# Reading an antibody interface on a helix-turn-helix regulator

The surface this antibody Fv covers is mostly helical, with exposed leucines and an alanine beside a glutamate, bordered by a polar loop and the start of the chain. It belongs to a helix-turn-helix transcriptional regulator from Leuconostoc. All structures and outcomes here are model predictions, untested by experiment.

Target sequence: MSENITLDDIATALNASKKTLNPAFKREYKITITQFIRQTKIDTAKELLIASNLTLLEISNLLSFSTASYFVKTFKEITGITPNHFRQHFFDEELHL

Starting antibody: VH: QVQLQESGPGLVKPSETLSLTCTVSGFSVNSGLWHWVRQAPGKGLEWLGVILRVGITWYNTPFTSRLTISVDTSKNQFSLKLSSVTAADTAVYYCARLRLRGETHWGQGTLVTVSS VL: EIVLTQSPDFQSVTPKEKVTITCRASQSLSDGVHWYQQKPDQSPKLLIKHTSKLESGIPSRFSGSGSGTDFTLTINSLEAEDAATYYCQQIDLISLTFGQGTKLEIK

H: and L: mark the antibody's heavy and light chains, and residues without a prefix are the target's. Numbering is sequential along each chain. Each design is compared with the parent sequence, the best so far, which changes only when a mutation is kept.

## Design 1

Problem: H:Thr57 in CDR-H2 hydrogen-bonds through its backbone to Ser2. What does mutating H:threonine 57 to valine do?

Solution: Predicted binding is about the same, and the parent sequence stays. Valine has no stable target contact, which suggests the Ser2 bond contributes little.

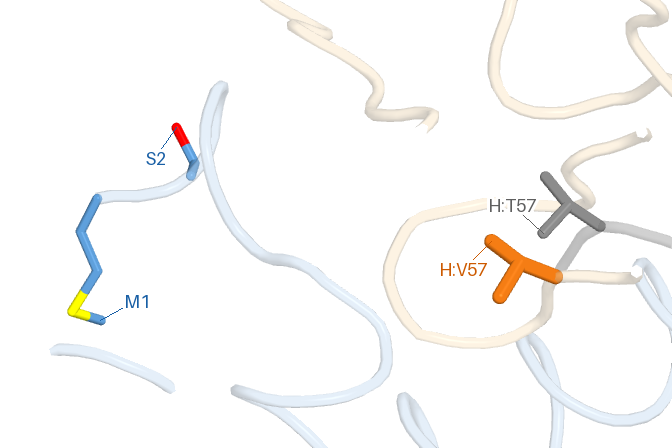
H:threonine 57 to valine, with the old side chain gray, the new one orange, and target Met1 and Ser2 blue. Each close-up shows one of several predicted models, with close polar atoms joined by dashes; the discussion ignores those that don't recur across predictions.

## Design 2

Problem: H:Arg99 in CDR-H3 forms a salt bridge with Glu47 and rests against Ala51. How does H:arginine 99 to leucine fare?

Solution: Predicted binding is weaker. The model cannot place this variant reliably, but leucine has no charge to offer Glu47, a likely cost.

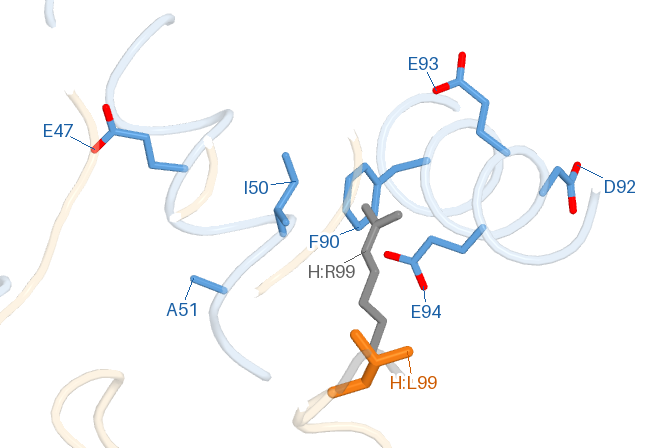
H:arginine 99 to leucine, with Glu47 and Ala51.

## Design 3

Problem: H:Leu52 in CDR-H2 lies against Thr44, Glu47 and Leu48. What follows from H:leucine 52 to tyrosine?

Solution: The modelled interface deteriorates, with no dependable binding geometry. A large, rigid ring may not fit so close to the helix.

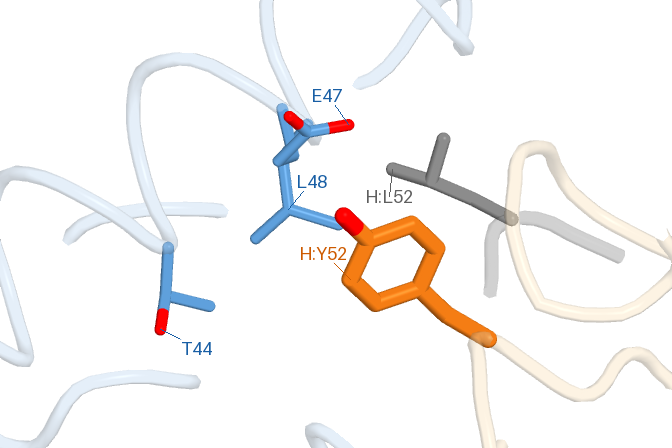
H:leucine 52 to tyrosine, with Thr44, Glu47 and Leu48.

## Design 4

Problem: What does H:arginine 99 to valine do at the position that meets Glu47 and Ala51?

Solution: The mutation is computed to be unfavorable, and the pose is uncertain. Short, neutral valine cannot form the salt bridge, so it probably shares leucine's drawback.

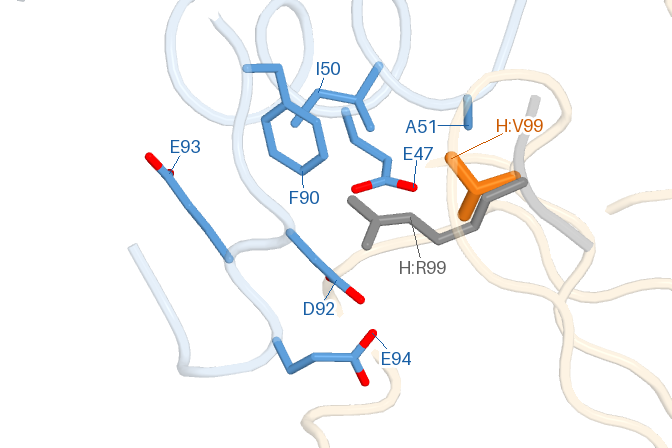
H:arginine 99 to valine, overlaid on the parent pose, with Glu47 and Ala51.

## Design 5

Problem: H:Thr57 meets Ser2 through its backbone. How does H:threonine 57 to proline compare?

Solution: Proline is predicted to weaken binding, and no trustworthy pose emerges. Since valine is tolerated here, the likely cause is proline's constrained backbone and missing amide hydrogen, rather than loss of the hydroxyl.

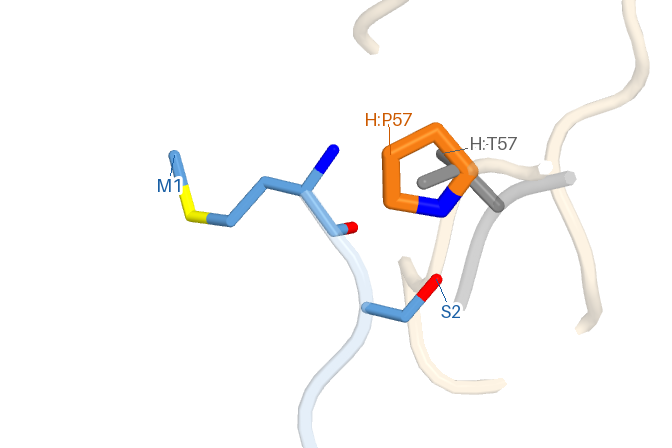
H:threonine 57 to proline, overlaid on the parent pose, with Met1 and Ser2.

## Design 6

Problem: H:Leu100 in CDR-H3 covers Ala51, Ser52 and Asn53, where a helix runs into a loop. What happens with H:leucine 100 to tyrosine?

Solution: Predicted binding is weaker, and the new contacts cannot be assigned. This turn may accommodate a compact aliphatic group more easily than a long aromatic one.

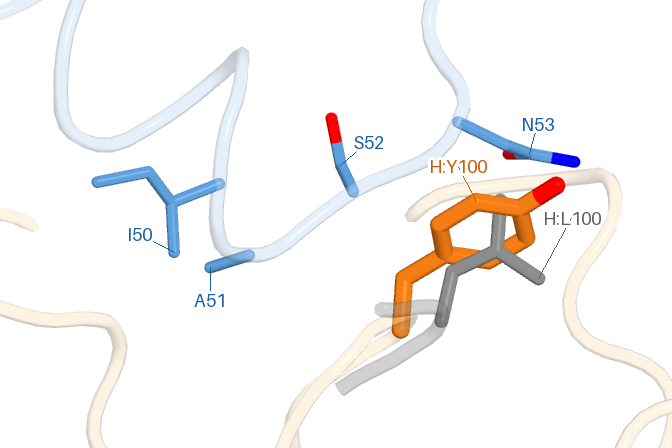
H:leucine 100 to tyrosine, with Ala51, Ser52 and Asn53.

## Design 7

Problem: H:Glu103 in CDR-H3 only grazes Glu94. What is the effect of H:glutamate 103 to tyrosine?

Solution: The modelled interface deteriorates, leaving the antibody's placement unclear. The contacts do not explain this, since removing an acid near another acid might be expected to help.

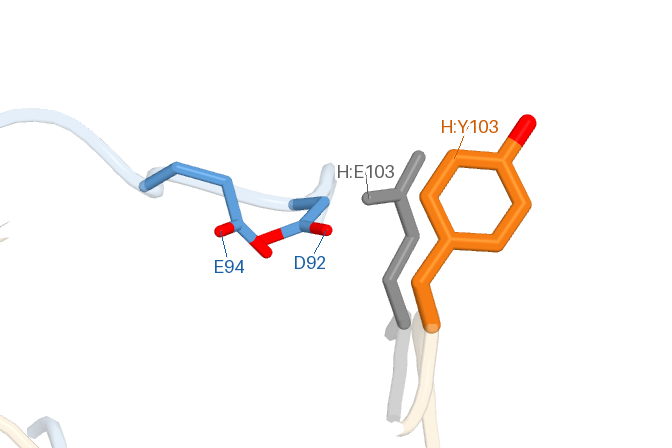
H:glutamate 103 to tyrosine, overlaid on the parent pose, with Asp92 and Glu94.

## Design 8

Problem: H:Phe27 in CDR-H1 has no consistent contact with the target. What does H:phenylalanine 27 to tyrosine change?

Solution: Predicted binding is essentially unchanged, and the mutation is not kept. Tyrosine brushes Glu47, and L:Ser30 gains a hydrogen bond to Asn53, but neither seems to add much.

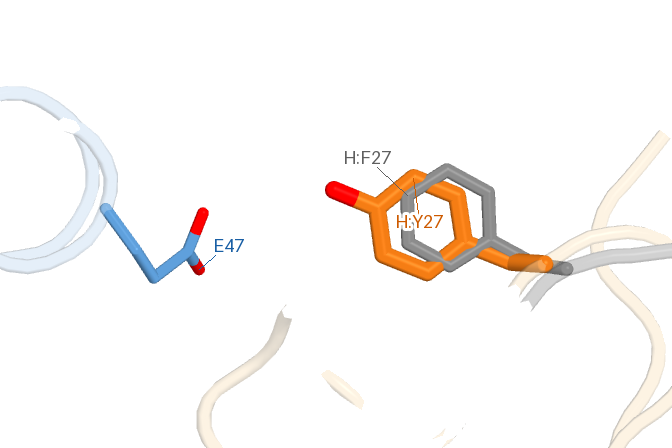
H:phenylalanine 27 to tyrosine, with Glu47 and the parent overlaid on the new pose.

## Design 9

Problem: L:Asp31 in CDR-L1 hydrogen-bonds to Asn53. How does L:aspartate 31 to asparagine fare?

Solution: The swap is computed to be unfavorable and yields no reliable pose. The two residues are similar in size, so the carboxylate may matter as the better hydrogen-bond acceptor.

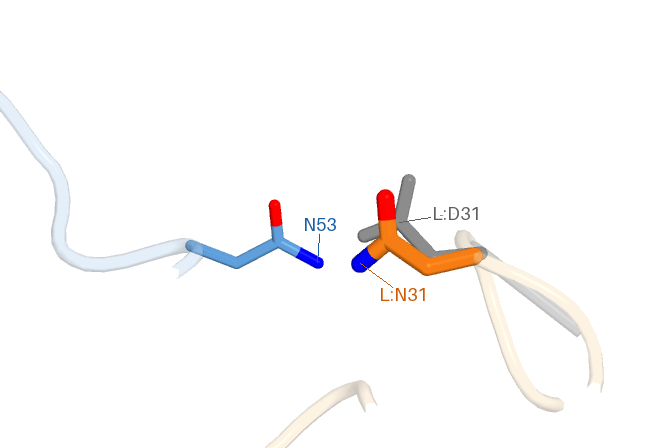
L:aspartate 31 to asparagine, overlaid on the parent pose, with Asn53.

## Design 10

Problem: H:Arg99 pairs with Glu47 and touches Ala51. What comes of H:arginine 99 to tyrosine?

Solution: Tyrosine is predicted to weaken binding, with its contacts unresolved. Three neutral replacements of different sizes all fall short, pointing to arginine's positive charge and reach as the useful features.

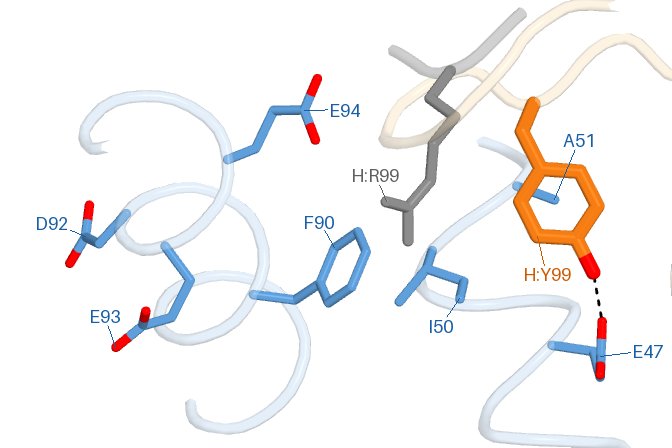
H:arginine 99 to tyrosine, with Glu47 and Ala51.

## Design 11

Problem: H:Gly55 in CDR-H2 makes backbone-to-backbone hydrogen bonds with Ser2 and Glu3. What does H:glycine 55 to valine do?

Solution: Predicted binding is weaker, and the model finds no convincing arrangement. Glycine allows backbone angles that branched valine resists, so the loop may lose its shape.

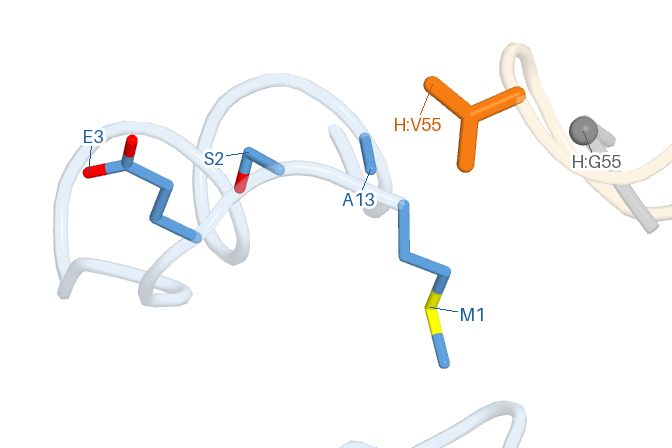
H:glycine 55 to valine, with Met1, Ser2 and Glu3.

## Design 12

Problem: H:Val54 in CDR-H2 makes no lasting target contact. What happens with H:valine 54 to phenylalanine?

Solution: The modelled interface improves, and this becomes the parent sequence. The ring nestles against Thr40, Lys41 and Leu63, probably burying surface that valine cannot reach, since even threonine and lysine offer nonpolar carbons. The pose also shifts, bringing H:Arg53 against Thr40 and L:His50 against Phe91.

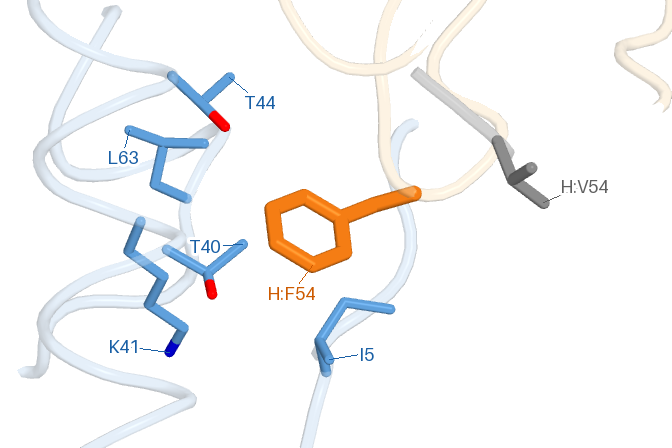
H:valine 54 to phenylalanine, with Ile5, Thr40, Lys41, Thr44 and Leu63.

## Design 13

Problem: In the shifted pose, H:Leu52 rests on Leu48. How does H:leucine 52 to phenylalanine compare?

Solution: It is computed to be unfavorable, with no secure placement. Tyrosine also loses ground here, so the ring itself is a likelier cause than tyrosine's hydroxyl.

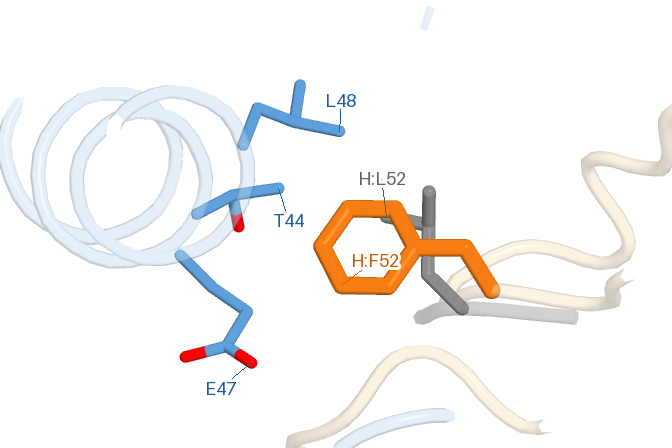
H:leucine 52 to phenylalanine, with Thr44, Glu47 and Leu48.

## Design 14

Problem: H:Leu33 in CDR-H1 now sits against Glu47 and Leu48. What follows from H:leucine 33 to phenylalanine?

Solution: Predicted binding is far weaker, and the pose is poorly defined. Both side chains are hydrophobic, so shape is the probable issue, with the ring crowding the helix.

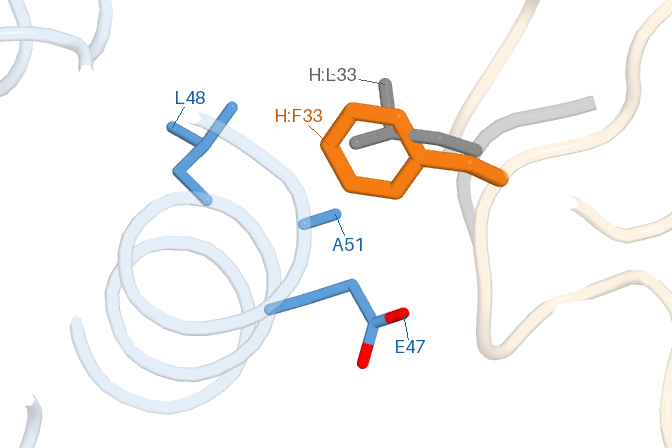
H:leucine 33 to phenylalanine, with Glu47, Leu48 and Ala51.

## Design 15

Problem: At that same contact with Glu47 and Leu48, what does H:leucine 33 to lysine do?

Solution: The modelled interface deteriorates sharply, and no credible pose results. Lysine could in principle pair with Glu47, but H:Arg97 and H:Arg99 already serve that acid. Burying another charge beside Leu48, while giving up leucine's fit, is probably costly.

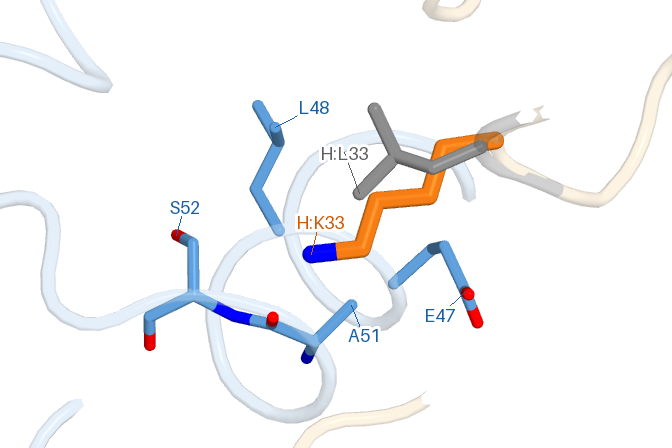
H:leucine 33 to lysine, overlaid on the parent pose, with Glu47 and Leu48.

## Design 16

Problem: L:Asp92 in CDR-L3 has only a glancing contact with Asn53. What is the effect of L:aspartate 92 to asparagine?

Solution: Predicted binding is stronger, and the mutation is carried forward. Asparagine has no persistent target contact, while H:Arg101 leaves Phe90 and L:His50 leaves Phe91. These contacts do not account for the gain.

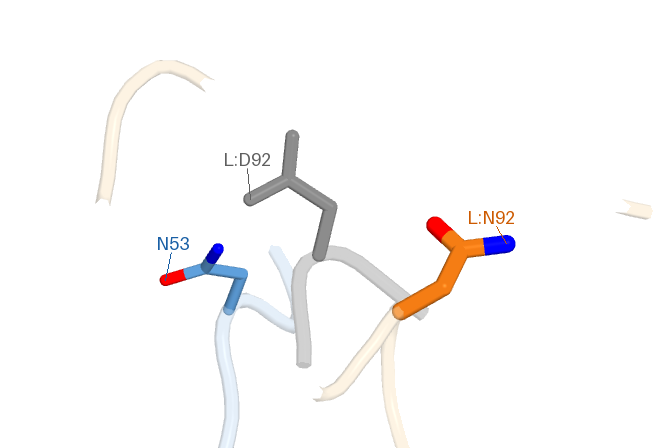
L:aspartate 92 to asparagine, with Asn53.

## Design 17

Problem: H:Arg53 in CDR-H2 leans on Thr40. How does H:arginine 53 to glutamine fare?

Solution: The mutation is predicted to weaken binding. Yet glutamine still touches Thr40, H:Arg101 regains Phe90, and L:Lys53 hydrogen-bonds to the Glu94 backbone. The contacts leave the loss unexplained, though arginine may supply longer-range attraction to acids such as Asp43.

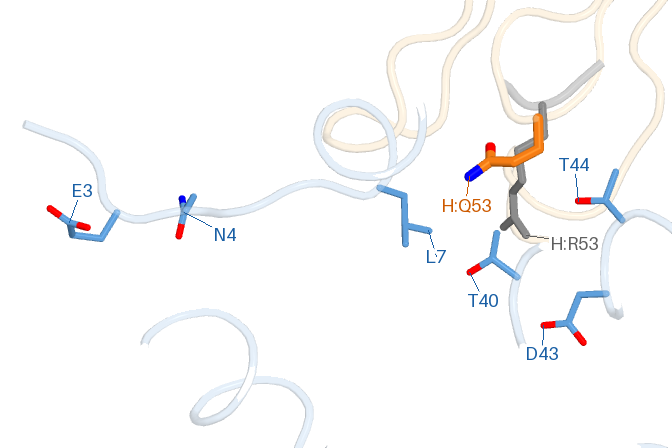
H:arginine 53 to glutamine, with Glu3, Thr40 and Asp43.

## Design 18

Problem: L:Ile94 in CDR-L3 lies against Ser52. What happens with L:isoleucine 94 to leucine?

Solution: The modelled interface improves, and the mutation is kept. Leucine meets Leu54, so moving the branch point seems to give it a more suitable hydrophobic partner. Elsewhere, H:Leu100 gains contact with Ala51, H:Arg101 meets Phe90, and L:Asn92 hydrogen-bonds to Asn53, while H:Leu52 loses Thr44 and H:Trp58 loses Leu62.

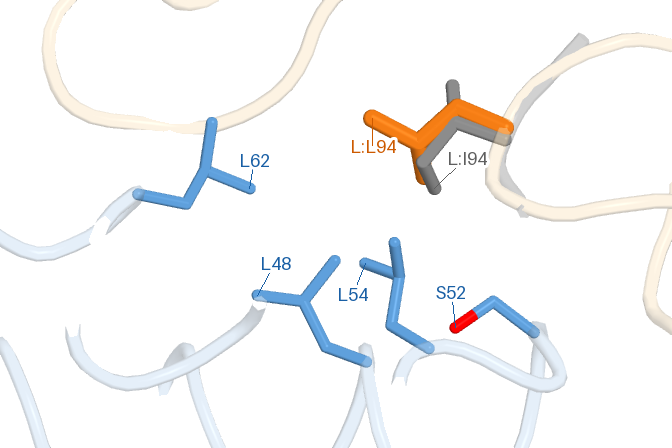
L:isoleucine 94 to leucine, with Ser52 and Leu54.

## The best design

Design 18 is the best overall, combining H:valine 54 to phenylalanine, L:aspartate 92 to asparagine and L:isoleucine 94 to leucine. Its predicted binding is far stronger than the starting antibody's, and its interface is modelled with moderate confidence.

Final antibody: VH: QVQLQESGPGLVKPSETLSLTCTVSGFSVNSGLWHWVRQAPGKGLEWLGVILRFGITWYNTPFTSRLTISVDTSKNQFSLKLSSVTAADTAVYYCARLRLRGETHWGQGTLVTVSS VL: EIVLTQSPDFQSVTPKEKVTITCRASQSLSDGVHWYQQKPDQSPKLLIKHTSKLESGIPSRFSGSGSGTDFTLTINSLEAEDAATYYCQQINLLSLTFGQGTKLEIK

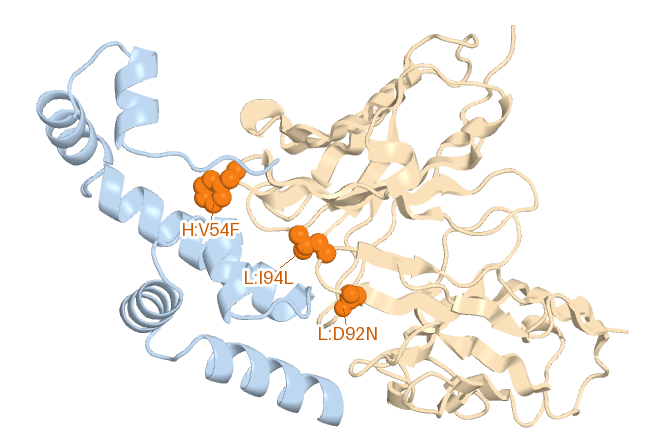
The whole final complex, with the target pale blue, the antibody pale orange, and side chains that differ from the start as orange spheres.

## What this target wants from a binder

The predictions favor hydrophobic side chains matched to the space available. Phenylalanine suits H:54, where it ends up among Ile5, Thr40, Lys41, Thr44 and Leu63. Leucine is preferred at H:33 and H:52 against Leu48, at H:100 over Ala51 to Asn53, and at L:94 against Leu54.

They also favor positive charge facing Glu47, supplied by H:Arg97 and H:Arg99, and hydrogen-bonding partners for Asn53, supplied by L:Asp31 and L:Asn92. In the final model, H:Arg101 bonds to the backbone of Leu49, Ile50 and Ser52, and L:Lys49 pairs with Glu94. Like H:Arg97, these two are never mutated, so their importance is inferred from contacts alone.

The changes to avoid, by these predictions, are aromatic rings at H:33, H:52, H:100 and H:103, lysine at H:33, and neutral replacements for H:Arg99, H:Arg53 or L:Asp31. CDR-H2 also appears to need its backbone freedom, which favors keeping glycine at H:55 and leaving proline out of H:57.